The target was an N-acetyltransferase from Yersiniaceae.

Target sequence: MHHDNDARSFLEGQLDRFNSKFMGLNAHEYGVYYKDGDEKIIAGLYAESYGAVFYIHYLWIDEAQRGRRLGYRLLEAAEAHARQLGCASVSVDTFSFQAPNFYLKQGFQMIGELDCGNEITRSYLNKQL

Starting minibinder sequence: GSFEILRNDGPTIELRFPADASPAFIQRVVDEMDRLFRAQYGLTEPRPLVLYVVSTTRRFDPEREEDFLLVLVTFYGPDGIARRLPLPADFRVN

Computed backbone of the complex, before any changes:
């Protein structure tokens, strides 16, 4: 019997309890989504805050919905929420084949980069609020 | 699953879930709120995009001596304005 999801959830719980002793925060999750009328998500952003940093975990836009500035609107909502929480910055990481220039145009600055091989890099980006 | 409506008098609705509530159940509650929002504001034809924001924070309730999840939900019309969503007194999700 395979229990990877149960084991992962256990580890996450233990680390959340340990980390909260140092940051003084419960985990704060944030989602902002666009749905069509059939409850299908067509674009969205998921983030979590840890201390003074608001981490964007996912930003996704259905390819058919490109050109409607949904990414900009999702990011704007996330940054506004991070400010409301009192976060000092917003962070995200992205691969070179994804959309690093999207974040750079929105005022994010590169704070680190990893060589992933095959001319692929992973950029770590941060925007002071 | 179960939840409580803590506040529903403005554009942001405050919900309380048990600390062990599944993400899937919370999403079903939000999906039903989305359906009601679209019906309330006539957003059914054509099917316009509706933006909604969900934030979830784990809190401790000293009176009940238990953790819970505080979930805030806000819906925005196609004009980008947050709108109030009146919920029925018997609002429930299976």
């Amino acid at each position: 019997m395979h229990h990877d999801n149960d084991a992962r959830s256990f580890l996450e719980g233990q680390l959340d309890r340990f980390n909260s002793k140092f940051m003084g925060l419960n985990a704060h999750e944030y989602g902002v989504y666009y749905k069509d009328g059939d409850e299908k998500i067509i674009a969205g952003l998921y983030a979590e805050s840890y201390g003074a940093v608001f981490y964007i975990h996912y930003l996704w836009i259905d390819e058919a919905q490109r050109g409607r500035r949904l990414g900009y609107r999702l990011l704007e909502a996330a940054e506004a929420h991070a400010r409301q929480l009192g976060c000092a910055s917003v962070s995200v990481d992205t691969f070179s084949f994804q959309a690093p220039n999207f974040y750079l145009k929105q005022g994010f600055q590169m704070i680190g980069e990893l060589d992933c091989g095959n001319e692929i890099t992973r950029s770590y980006l941060n925007k002071q609020l | 699953g179960s939840f409580e409506i803590l506040r529903n008098d403005g554009p942001t609705i405050e919900l309380r879930f048990p600390a062990d509530a599944s993400p899937a159940f919370i999403q079903r509650v939000v999906d039903e709120m989305d359906r009601l929002f679209r019906a309330q504001y006539g957003l059914t034809e054509p099917r316009p995009l509706v933006l909604y924001v969900v934030s979830t924070t784990r809190r401790f309730d000293p009176e009940r001596e238990e953790d819970f999840l505080l979930v805030l939900v806000t819906f925005y019309g196609p004009d980008g304005i947050a709108r109030r969503l009146p919920l029925p007194a018997d609002f429930r999700v299976n």

All structures and effects on binding described here were predicted by computation, and none was measured in the laboratory.

The first mutant combined V to W at position 54 with S to H at position 55, and was predicted to be a weaker binder than the starting design. Both positions lay on the binder's third strand, where V54 had made a backbone hydrogen bond with target G31 and S55 had only grazed target H28, E29, Y30 and H81. The mutant could not be placed reliably on the target. The larger rings may have crowded the paired strands, though neither edit could be blamed alone. The starting design remained the current lead.

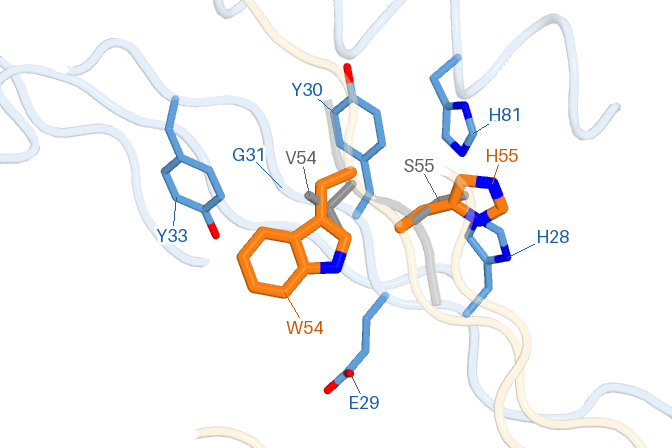
V to W at position 54 and S to H at position 55, overlaid on the earlier pose near target H28 to G31, Y33 and H81, with old side chains gray, new ones orange and target residues blue. Dashes in these pictures mark polar contacts in a single prediction; the text goes by what most predictions agree on, which may be fewer bonds.

With R to K at position 38, the mutant seemed in the prediction to bind less strongly than the current lead. R38, on the binder's first helix, had hydrogen bonded to the backbone of target K35, and with lysine no dependable binding arrangement emerged. Since the positive charge was preserved, arginine's longer reach and broader hydrogen bonding group probably mattered.

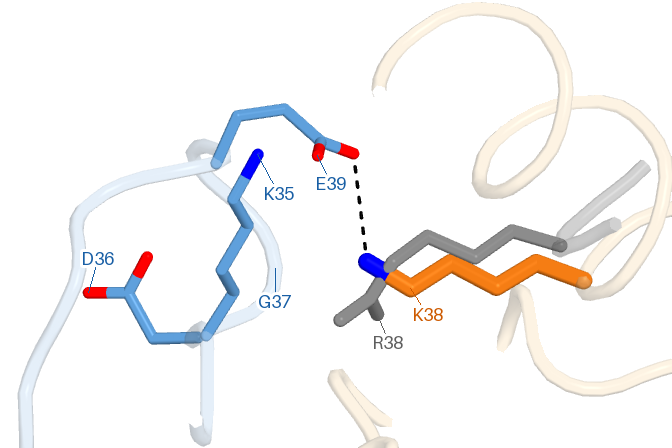
R to K at position 38, beside target K35, D36, G37 and E39.

The mutant pairing L to W at position 51 with Y to E at position 52 probably bound less strongly, as modelled. On the binder's third strand, L51 had rested against target V32 and Y34, while Y52 had paired its backbone with target Y33 and leaned on Y33 and K35. The mutant's placement was uncertain. Extra bulk at 51 or a charge at a packing site at 52 could each have been responsible.

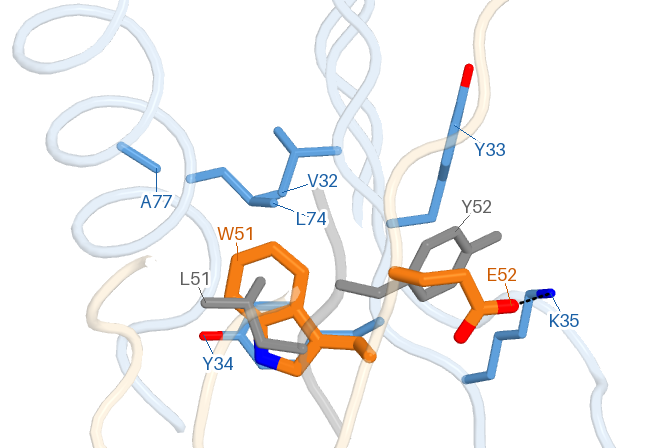
L to W at position 51 and Y to E at position 52, with target V32 to K35, L74 and A77.

As a variant of the current lead, V to L at position 50 was computed to be a weaker binder. V50, also on the binder's third strand, had only brushed target Y33, Y34 and K35, yet the leucine mutant gave no convincing complex. Such light contact did not explain the loss, but valine's branching next to the backbone favors a strand shape, which may have counted.

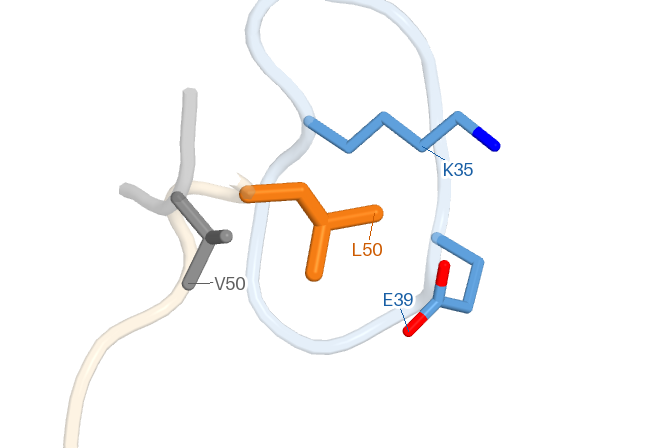
V to L at position 50, near target K35 and E39.

The prediction suggested that S to K at position 55 made the binder hold the target less strongly than the current lead did. The serine had lain at the fringe of target H28, E29, Y30 and H81, and with lysine the binder had no well-defined position. A long, charged side chain may have been hard to fit beside that target strand and the helix bearing H81.

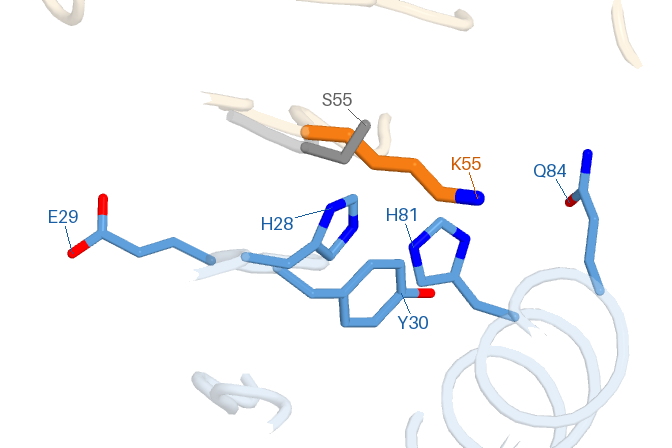
S to K at position 55, overlaid on the earlier pose beside target H28, E29, Y30, H81 and Q84.

The mutant with Y to I at position 52 was predicted to bind far more strongly. Isoleucine kept the tyrosine's backbone hydrogen bond with target Y33 and its packing against Y33 and K35. Around it, binder Q27 gained a hydrogen bond to target Y33, binder L51 settled against that same residue, and binder D34 formed a salt bridge with target K35. An unfavorable approach between the negative charges of binder D31 and target E39 also disappeared. A compact, strand-favoring side chain plausibly let the binder's first helix close in on the target where the tyrosine ring had stood. This mutant became the current lead.

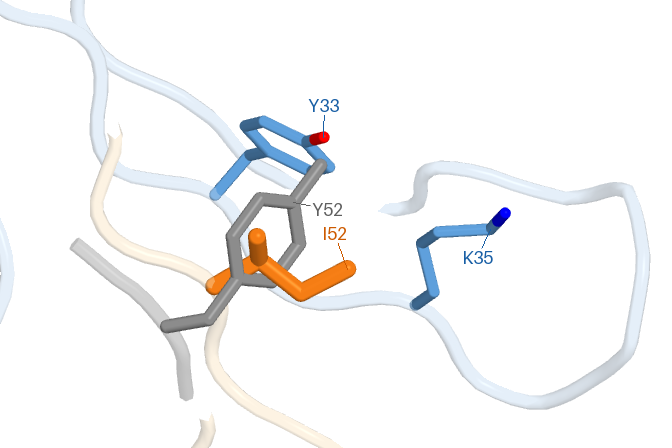
Y to I at position 52, against target Y33 and K35.

Built on the new lead, R to H at position 38 with R to N at position 47 gave a weaker predicted binder. H38 lost the arginine's hydrogen bond to the backbone of target K35 and only skimmed D36 and G37. In the binder's loop, R47 had lain against target G37, whereas N47 scarcely reached target R68, and binder L49 lost contact with target D36. The effects were not separated, although the result agreed with the earlier cost of replacing R38.

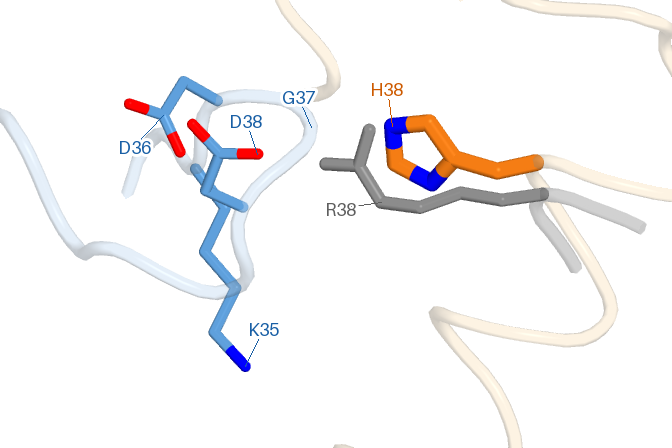
R to H at position 38, with target K35, D36, G37 and D38.

It seemed from the modelling that V to F at position 53 gave weaker binding than the current lead. Phenylalanine, on the binder's third strand, retained valine's packing against target Y30 and V32 and extended to H81 on a target helix, while binder L49 picked up target L70. The added contacts did not account for the decline. The ring may have fitted with some strain in a space better suited to valine.

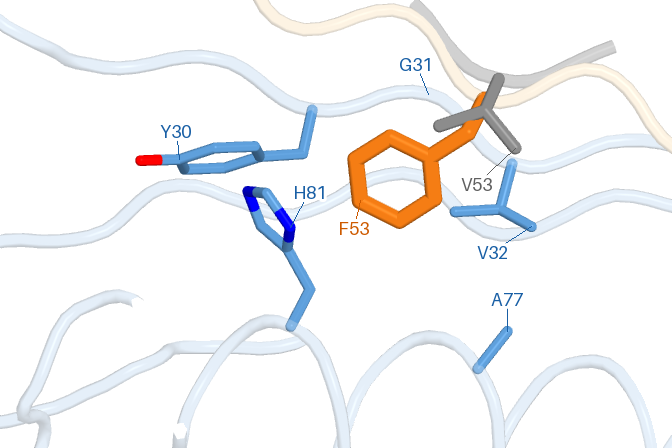
V to F at position 53, among target Y30, G31, V32, A77 and H81.

The mutant with G to A at position 77 probably bound about as strongly, by the prediction. Neither residue in this binder loop made lasting contact with the target, so the extra methyl group apparently had little to affect. The current lead was unchanged.

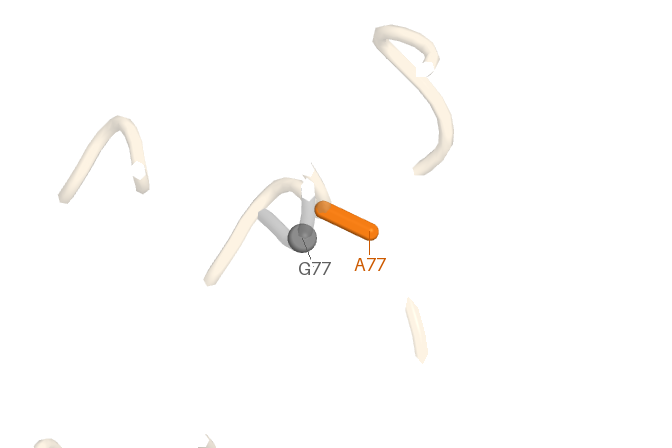
G to A at position 77, with no target residue near enough to draw.

As a variant of the current lead, V to A at position 50 was predicted to be a far weaker binder. In this lead V50 made a backbone hydrogen bond with target K35, and alanine kept it. However, target Y33 lost its hydrogen bond from binder Q27 and its packing with binder L51 and I52. A new hydrogen bond from binder S55 to target H81 did not compensate. Valine thus appeared to support the strand in a way that positioned its neighbors.

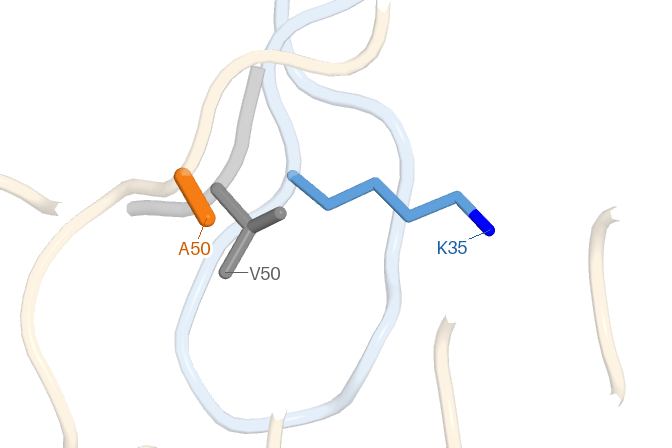
V to A at position 50, beside target K35.

With R to D at position 47 and N to R at position 94, the modelled mutant seemed to bind about as strongly as the current lead. D47 gave up the arginine's contact with target G37, and the binder's last residue had no stable target contact in either form. Meanwhile binder P46 gained a backbone hydrogen bond with target G37, and binder L49 reached target L70. The loop evidently could adjust to a charge reversal. Neither edit was kept.

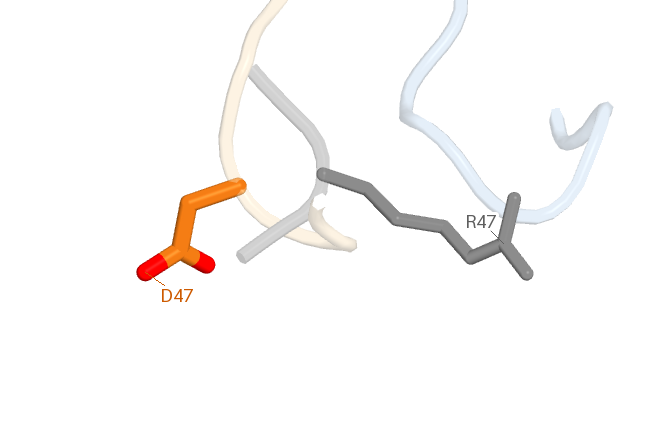
R to D at position 47, with the old binder overlaid on the new pose and no target residue near enough to draw.

The mutant with S to P at position 55 was expected to bind far less strongly. Serine had touched target H28, E29, Y30 and H81 only lightly, but proline left no trustworthy complex. Proline lacks a backbone amide hydrogen and restricts the chain's shape, so it likely distorted the strand between binder V54 and T56, which paired with target G31 and E29.

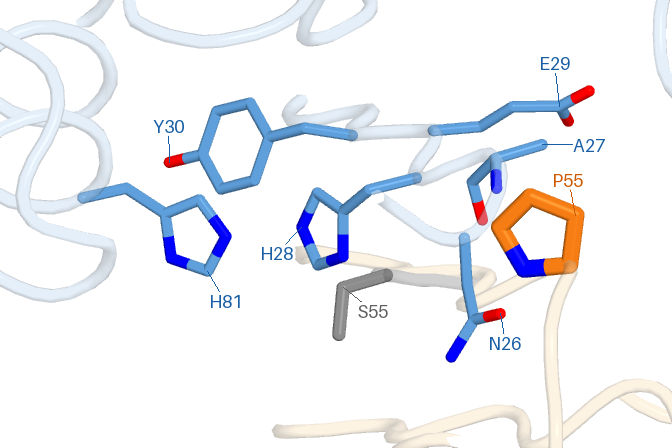
S to P at position 55, overlaid on the earlier pose near target N26 to Y30 and H81.

Relative to the current lead, V to F at position 50 made a far weaker binder in the computation. The backbone hydrogen bond with target K35 survived. Binder R38, however, lost its own bond to the K35 backbone and lay against target E39 instead, and binder L49 came away from target Y34 and D36. With leucine, alanine and phenylalanine all faring worse, this position seemed to need valine's particular size and branching.

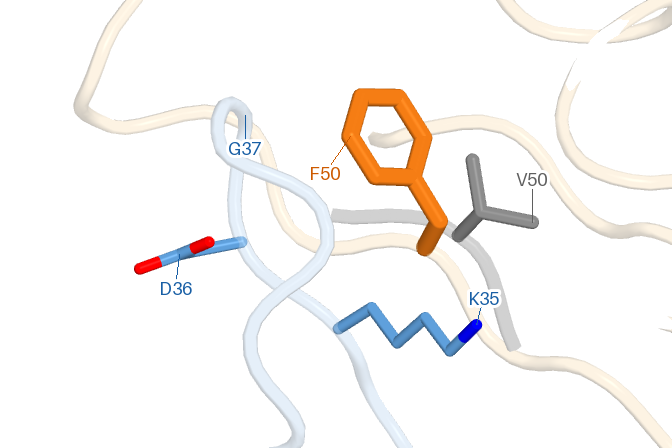
V to F at position 50, with target K35, D36 and G37.

The prediction suggested that L to V at position 49 left binding about as strong as in the current lead. From the binder loop leading into the third strand, valine nestled against target Y34, D36 and I42 just as leucine had, so a smaller aliphatic group apparently sufficed. Binder R47 added a salt bridge with target D36, and binder P48 a backbone hydrogen bond with target G37, without net benefit. The edit was not carried forward.

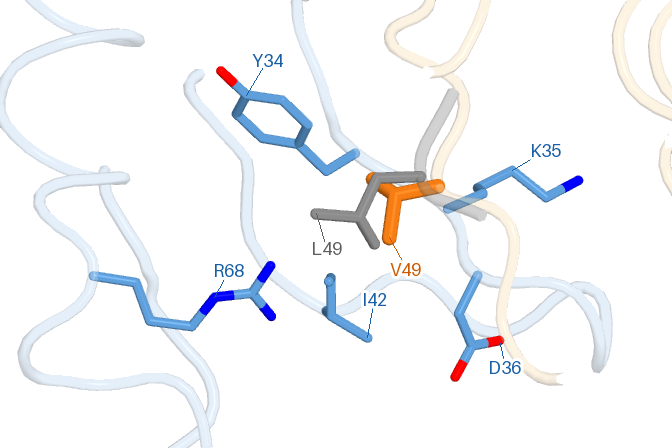
L to V at position 49, among target Y34, K35, D36, I42 and R68.

The mutant combining P to T at position 48 with G to A at position 77 probably bound more strongly, according to the prediction. Binder P48 had made only glancing contact with target K35 and D36. T48 formed a backbone hydrogen bond with G37 in a target loop, as did binder P46, while position 77 still made no lasting contact. Replacing proline frees an amide hydrogen and loosens the backbone, which may have helped the loops meet. Because the alanine edit alone had been neutral, threonine was the likelier cause, although it was never tried alone. Both edits entered the current lead.

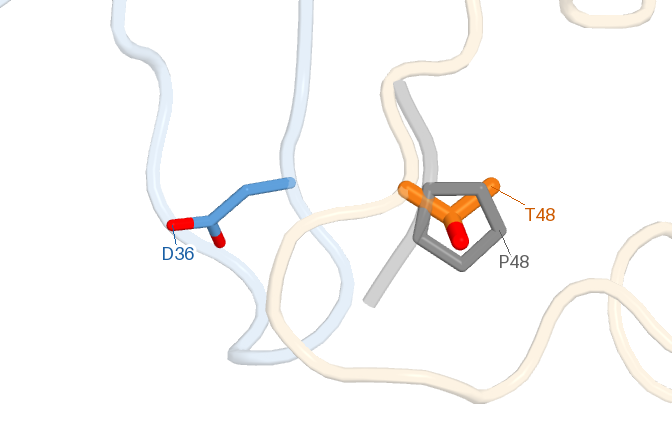
P to T at position 48, beside target D36.

As a variant of this lead, L to G at position 72 was predicted to be an equally effective binder. The position lay on the binder's fourth strand and did not engage the target before or after. Glycine generally destabilizes strands, so the result was no assurance about folding. Leucine was retained.

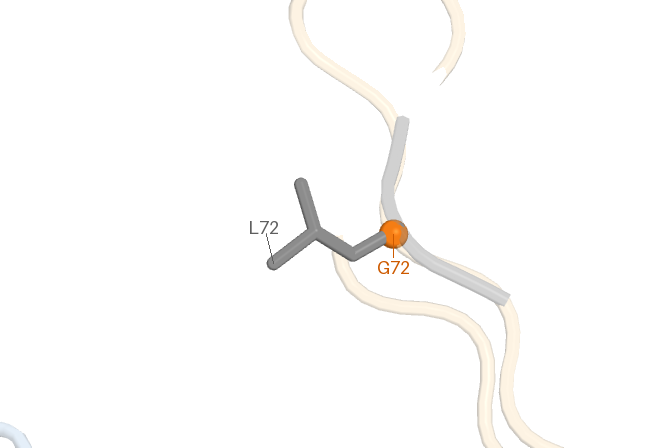
L to G at position 72, with no target residue close enough to show.

With P to D at position 86, the mutant seemed in the modelling to bind about as strongly as the current lead. This binder loop position had no persistent target contact with either residue, which presumably left the new negative charge without a partner there. The edit was not kept.

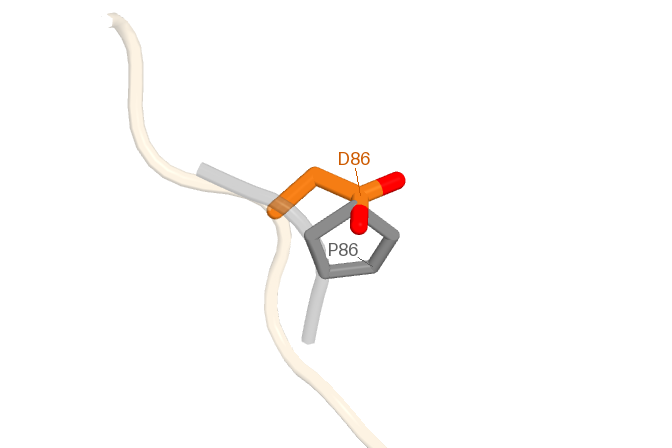
P to D at position 86, with no target residue within drawing range.

The mutant with T to V at position 56 was computed to bind about as strongly. Both residues, on the binder's third strand, made a backbone hydrogen bond with target E29. Valine has a methyl group in place of threonine's hydroxyl but much the same shape, suggesting that the hydroxyl contributed little. The current lead stood.

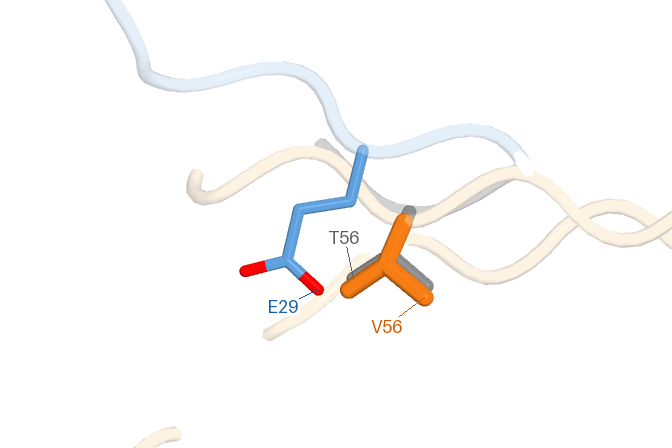
T to V at position 56, next to target E29.

Compared with the current lead, T to I at position 56 gave a similarly effective predicted binder. The backbone hydrogen bond with target E29 again persisted. Threonine, valine and isoleucine all branch next to the backbone and suit strands, so backbone pairing seemed to be this position's main contribution. Threonine stayed.

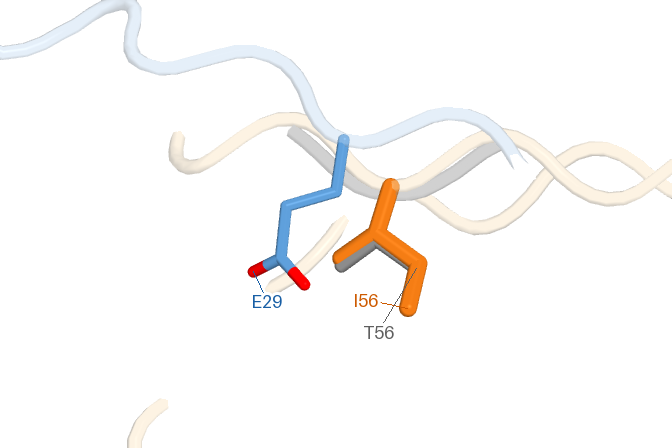
T to I at position 56, next to target E29.

The best design overall carried Y to I at position 52, P to T at position 48 and G to A at position 77. It was predicted to bind far more strongly than the starting design, with a confidently modelled interface.

Final sequence: GSFEILRNDGPTIELRFPADASPAFIQRVVDEMDRLFRAQYGLTEPRTLVLIVVSTTRRFDPEREEDFLLVLVTFYAPDGIARRLPLPADFRVN

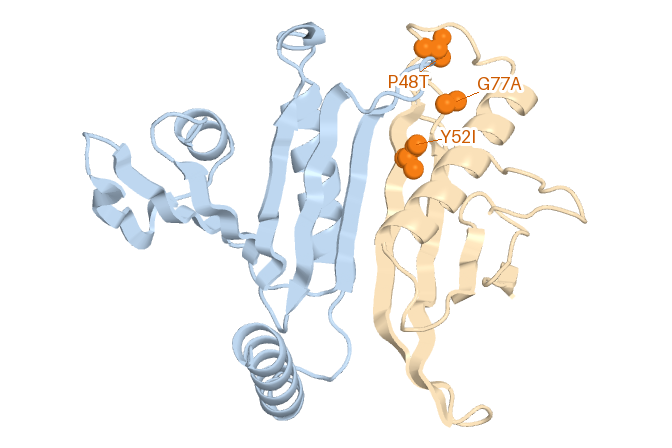
The whole final complex, with the target pale blue, the binder pale orange and side chains that differ from the start as orange spheres.

Taken together, the predictions favored a binder that laid a strand along the target's H28 to K35 strand. Binder V50, I52, V54 and T56 paired backbone to backbone with target K35, Y33, G31 and E29, respectively. At one end, binder P46 and T48 bonded to target G37, and at the other, binder T57 and R58 bonded to target H28 and N26. Modest aliphatic side chains at binder positions 49, 51, 52 and 53 covered the target surface around Y30, V32, Y33, Y34 and I42. From the binder's first helix, Q27 hydrogen bonded to target Y33, D31 formed a salt bridge with target K35, and R38 held the backbone of target K35 and D36.

The favored binder residues were isoleucine at 52, valine at 50 and 53, a small serine at 55, arginine at 38 and probably threonine over proline at 48. Position 49 accepted leucine or valine, position 56 accepted threonine, valine or isoleucine, and edits away from the interface made little difference. The predictions argued most strongly against shrinking or enlarging V50 and against proline at 55. They also disfavored aromatic rings at 52 and 53 and lysine at 38 or 55, while tryptophan at 51 or 54, glutamate at 52 and histidine at 38 or 55 were suspect only from paired edits.